Client: The target is a DUF4242 domain-containing protein from Mycobacteriaceae, or one domain of it: MSMRTQHVPCFLVEWYRPEFGPEPRERSAAALSACAESMTANGCPVELVTMLAVPSDESLFAVFTAGSADLVAKTCDQAGMPAQRLTAADITLSRSKG

The starting design is this minibinder: NHSKFVRVIVLPPKGGRSSPEETLETAKEMLKELEKEAKEADEEDADKIKIIMKLLRIVMKRLERKLKRLQ

What is the site like?

Consultant: The binder's first strand pairs with a target strand around M51 and A53. Its second helix covers a hydrophobic patch including target L52, F61 and V63, bordered by acidic residues. All structures and binding effects here are a model's presumably reasonable guesses, not measurements.

Client: Call the best design so far the parent. What happens in a trial of V6→W + T23→F + R62→Q?

Consultant: The variant is predicted to bind more weakly. Tryptophan reaches target A29, A30 and S33 but leaves T50, while phenylalanine meets target V54. Glutamine gives up the salt bridge to target E14, which may outweigh the added packing.

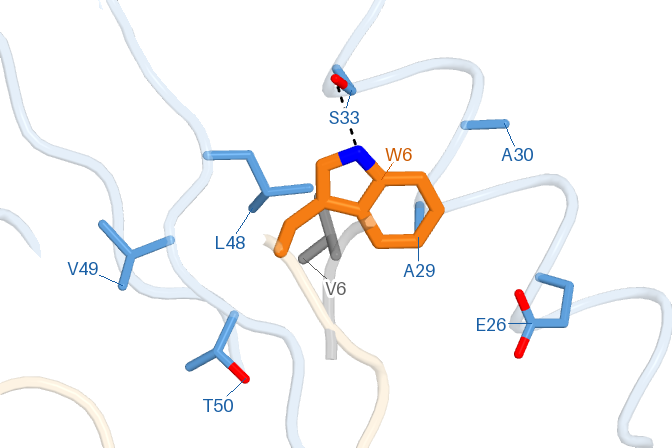
V6→W near target A29, A30, S33 and L48, with the old side chain gray, the new orange and target residues blue. Dashes in these pictures mark polar contacts in a single prediction; the text follows the consensus of the predictions, so the two can differ.

Client: And I9→L + T23→D?

Consultant: This pair is predicted to be advantageous and becomes the parent. Leucine keeps the backbone hydrogen bonds to target M51 and A53, though it loses contact with L52. Aspartate hydrogen-bonds to target S56, which threonine only grazed. That bond is a plausible gain, but neither substitution is isolated.

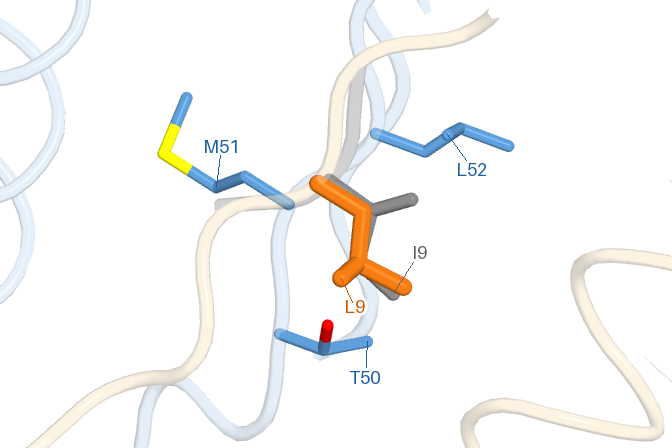
I9→L beside target T50, M51 and L52.

Client: What about M30→Y + I58→M?

Consultant: It is predicted to be tolerated, without displacing the parent. Binder position 30 stays off the interface, and methionine rests against target L12 as isoleucine did.

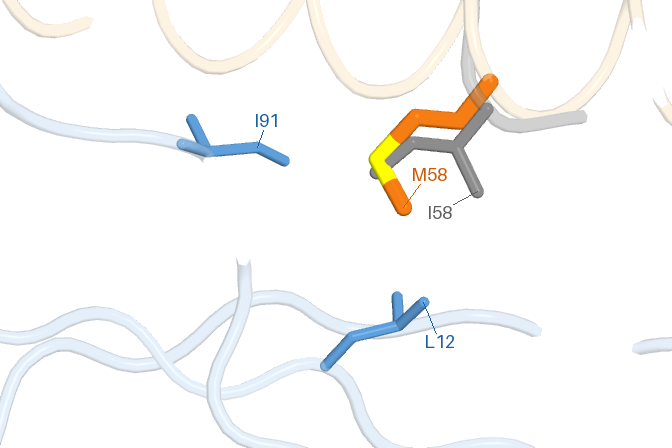
I58→M with target L12 and I91.

Client: How does V8→M + K54→Y fare?

Consultant: Predicted binding is about level, so the parent stays. Methionine adds target R25 to its M51 contact. Tyrosine keeps target I91, adds A89 and hydrogen-bonds to the D90 backbone. Binder I58 meanwhile leaves target L12, and the extra contacts bring no net gain.

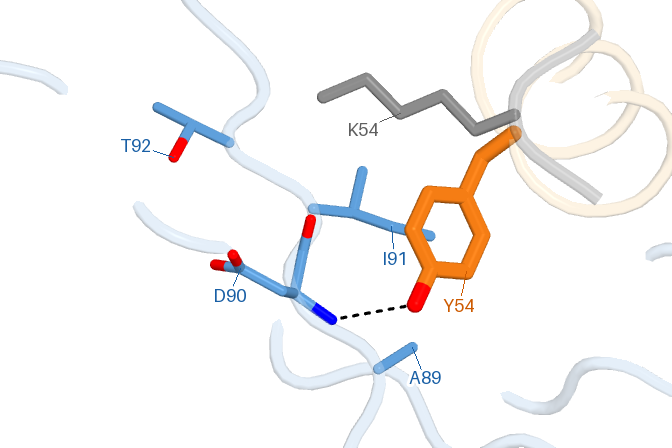
K54→Y alongside target A89, D90 and I91.

Client: What of V6→L + V10→Y + P12→G?

Consultant: This design is predicted to bind more tightly, and all three carry forward. Leucine covers target T50 as well as L48. Tyrosine retains target R25 and P55 while releasing A53, and glycine only brushes P55. Binder R7 gains backbone pairing with target V49, and binder L11 settles against target L52 and V54. Removing the rigid proline may let the strand seat better, though the credit cannot be divided.

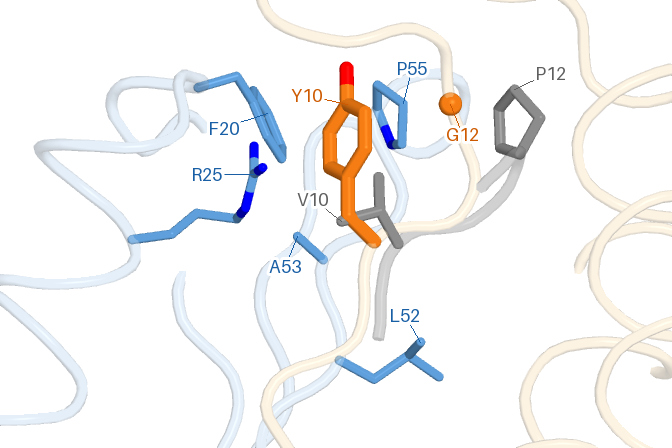
V10→Y + P12→G near target F20, R25 and P55.

Client: Suppose we take V8→N + L63→A.

Consultant: That is predicted to be damaging. Asparagine finds the backbone of target R25, but alanine cannot reach target V54 as leucine did. Binder R62 also loses a salt bridge to target D57, so shrinking position 63 may loosen this stretch of helix.

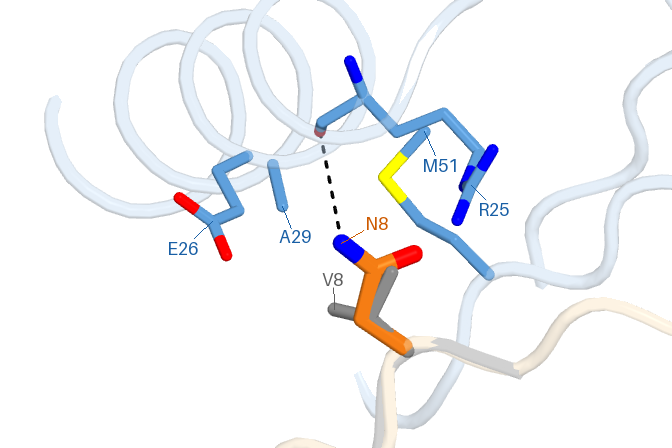
V8→N among target R25, E26, A29 and M51.

Client: And G15→K + L55→I?

Consultant: The pair is predicted to bind more weakly. Lysine finds no lasting partner where glycine skimmed target P22. Isoleucine keeps target V63 but trades L52 and F61 for L12 and I91. Branching next to the backbone may fit this patch less well.

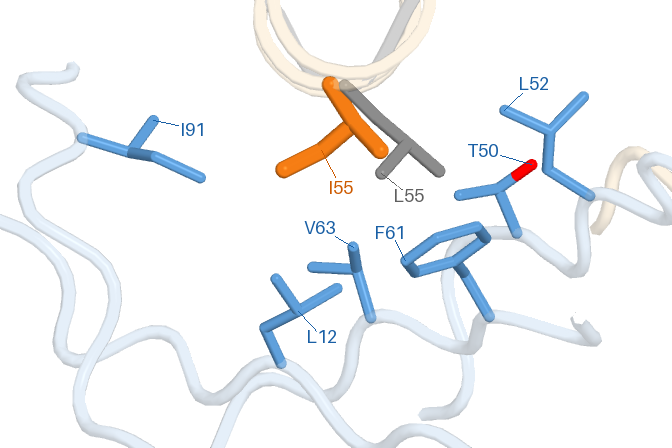
L55→I amid target L12, L52, F61, V63 and I91.

Client: What does L9→I + Y10→V + D23→S do?

Consultant: It is predicted to be severely damaging. The restored strand residues keep their predecessors' contacts, with valine adding target A53. Serine still bonds to target S56, but loses aspartate's bond to that residue's backbone and its contact with P55. This may weaken an anchor, although the strand substitutions could contribute too.

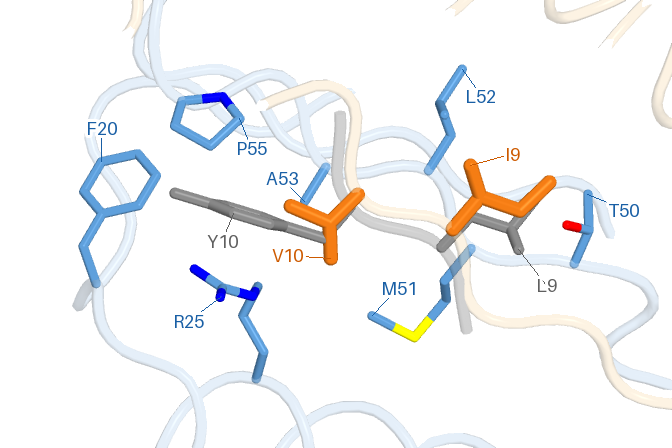
L9→I + Y10→V with target R25, M51, L52, A53 and P55.

Client: How about G12→D + D23→E + L55→I?

Consultant: This variant is predicted to bind far more weakly, despite a new salt bridge from binder D12 to target R25. Glutamate keeps both bonds to target S56 but leaves P55, as does binder Y10. Isoleucine again abandons target L52 and F61, a possible cause shared with the previous L55→I trial.

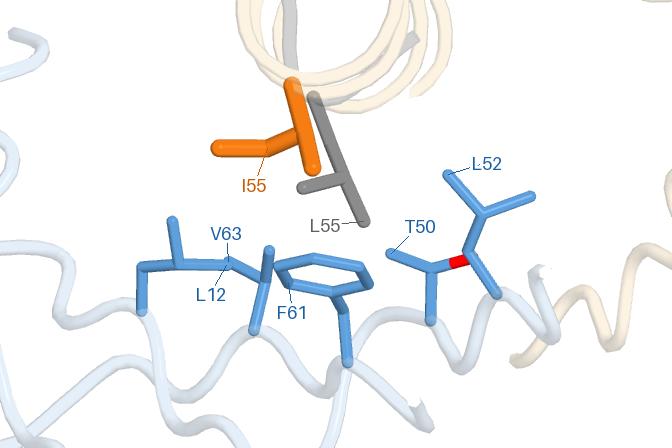
L55→I facing target L12, L52, F61 and V63.

Client: What follows from R7→A + G15→K + K54→A?

Consultant: These are predicted to be tolerated, and the parent is retained. Binder position 7 bonds to target V49, T50 and M51 through its backbone, which alanine also supplies. Alanine at 54 still touches target I91, and the new lysine has no steady contact. That makes L55→I the likelier liability in its earlier pairing with G15→K.

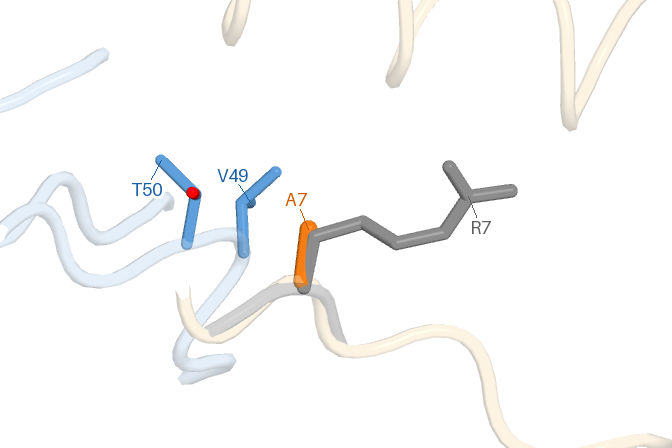
R7→A next to target V49 and T50.

Client: And F5→Y + K48→I?

Consultant: Again the change is predicted to be tolerated, with no new parent. Tyrosine loses phenylalanine's glancing contacts, isoleucine forfeits the salt bridge to target E47, and binder R7 unpairs from target V49. These edge interactions appear dispensable here.

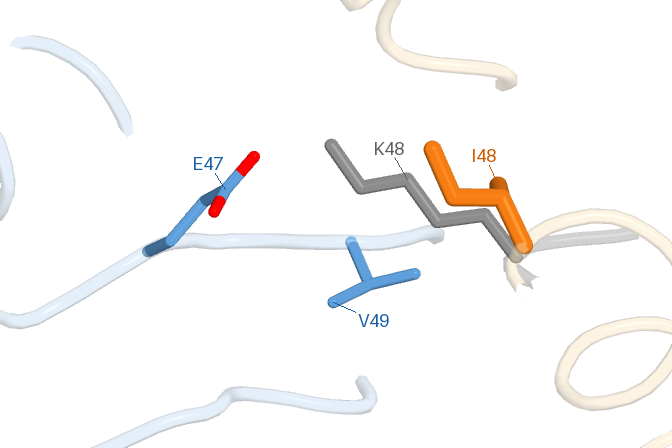
K48→I beside target E47 and V49.

Client: What about Y10→F + P20→L + K48→E?

Consultant: Together they are predicted to be damaging. Phenylalanine keeps target R25 but exchanges P55 for A53, while leucine meets target S56 as proline did. Glutamate removes the salt bridge to target E47. Since isoleucine also lost that bridge without apparent cost, charge repulsion or the other substitutions seem likelier causes.

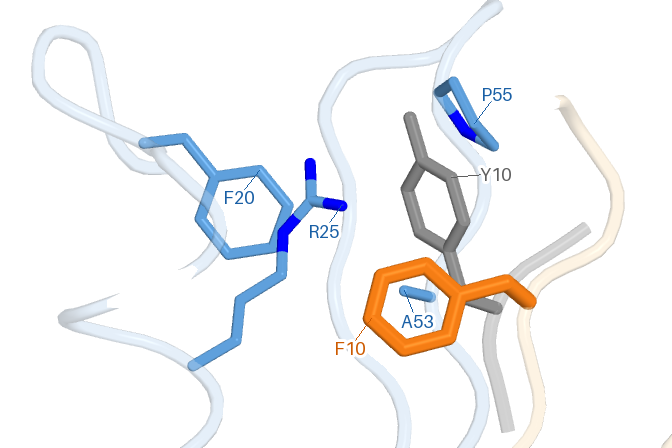
Y10→F with target F20, R25, A53 and P55.

Client: How does L6→Q + L9→V + R62→S compare?

Consultant: It is predicted to bind much more weakly. Glutamine swaps hydrophobic contact with target L48 and T50 for a hydrogen bond to S33. Valine preserves the strand pairing. Serine loses arginine's salt bridges to target E14 and D57 and its contact with F61, probably a substantial cost.

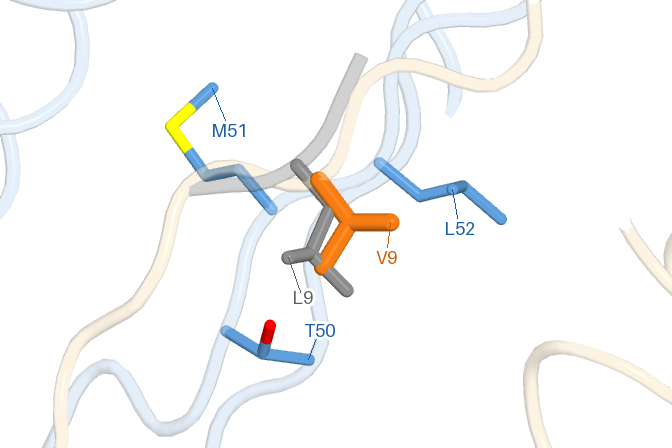
L9→V against target T50, M51 and L52.

Client: And D23→Q + L56→M?

Consultant: The variant is predicted to bind more weakly. Glutamine keeps target P55 and both bonds to S56, and methionine keeps target L52, so the local contacts explain little. Elsewhere, binder R62 loses target D57 and binder L63 leaves target V54, hinting at a subtle shift.

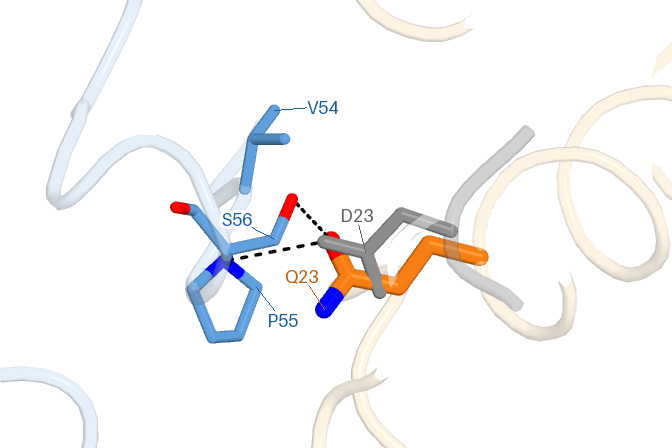
D23→Q near target V54, P55 and S56.

Client: What happens with L6→F + D23→S?

Consultant: This is predicted to be damaging. Phenylalanine adds target A29, V49 and M51 to leucine's contacts. Serine once more loses target P55 and the S56 backbone bond, and the extra aromatic packing apparently cannot compensate.

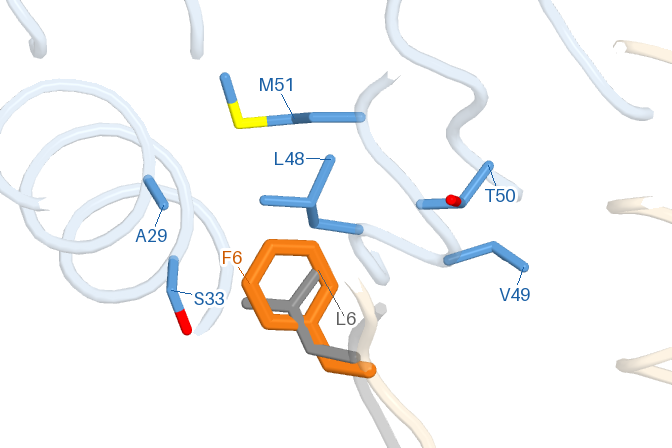
L6→F among target A29, L48, V49, T50 and M51.

Client: What about V8→N + I58→M?

Consultant: The combination is predicted to be advantageous and becomes the parent. Asparagine, like valine, makes only light contacts, now including target R25 and E26. Flexible methionine reaches target L12 and F61, where this parent's isoleucine had no steady partner. That may help, although I58→M brought no gain in an earlier combination. The result also points toward L63→A as the problem when V8→N accompanied it.

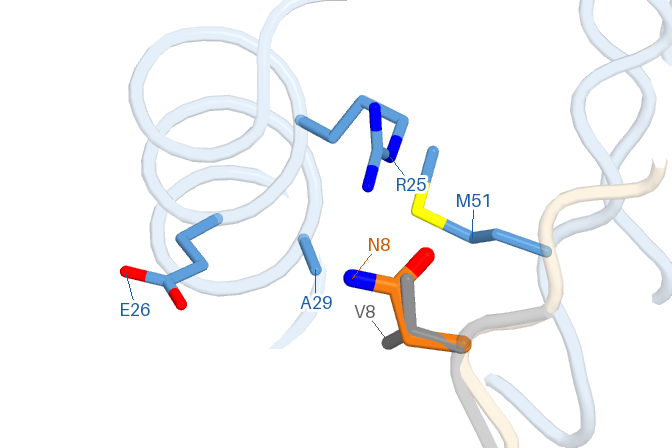
V8→N with target R25, E26, A29 and M51.

Client: And R7→A + S19→T?

Consultant: This pair is predicted to bind more weakly. Threonine, like serine, only skims target S56. Alanine keeps its pairing with target M51 but loses the bonds to V49 and T50, while binder K4 loses its salt bridge to target E37. The strand's end may fray, though R7→A was tolerated in another setting.

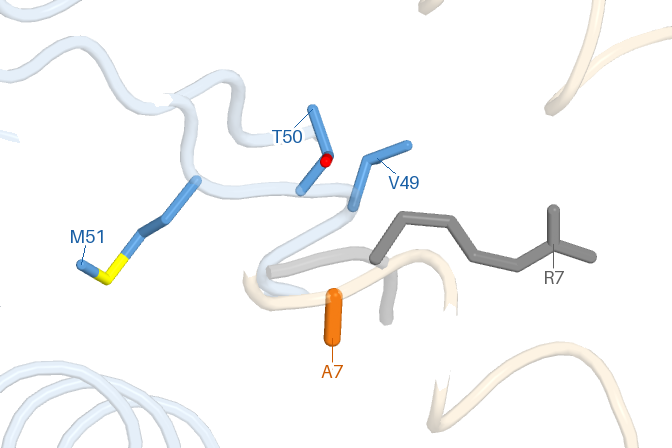
R7→A along target V49, T50 and M51.

Client: How does L9→E + L55→M fare?

Consultant: It is predicted to be highly damaging. Glutamate preserves the backbone pairing but loses target L52, and a charge beside that hydrophobic patch is probably costly. Methionine keeps target L52 and adds L12, T50 and V63, yet leaves F61.

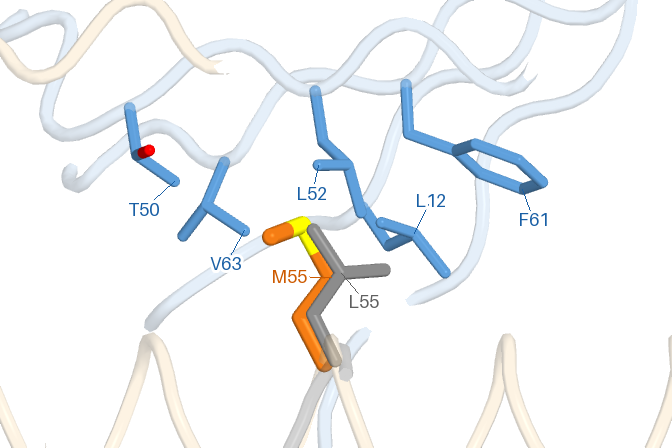
L55→M amid target L12, T50, L52, F61 and V63.

Client: Which design is best overall?

Consultant: The one carrying V6→L + V8→N + I9→L + V10→Y + P12→G + T23→D + I58→M. It is predicted to bind far more tightly than the start, with a confidently modelled interface: NHSKFLRNLYLGPKGGRSSPEEDLETAKEMLKELEKEAKEADEEDADKIKIIMKLLRMVMKRLERKLKRLQ

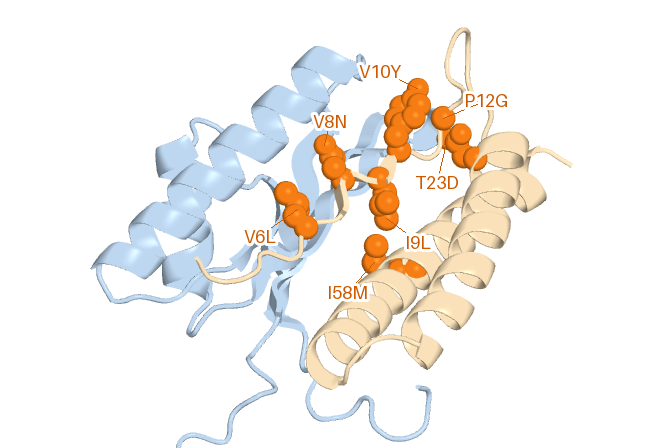
The final complex, with the target pale blue, the binder pale orange and side chains that differ from the start as orange spheres.

Client: So what does this target want from a binder?

Consultant: The predictions favor a strand paired with target V49, M51 and A53 through binder positions 7, 9 and 11, with leucine at 6 and 9, tyrosine at 10 and glycine at 12. They favor hydrophobic binder L55, M58, V59 and L63 over target L12, L52, V54 and F61. Binder D23 supplies short-range hydrogen bonds to target S56, and binder R62 a positive charge for target E14.

Because substitutions came in groups, these preferences are inferences. The predictions argue against charge at binder position 9, acid at 48, aromatic bulk at 6, shrinking 63, and replacing L55, D23 or R62. They leave more freedom at binder positions 15, 30 and 54.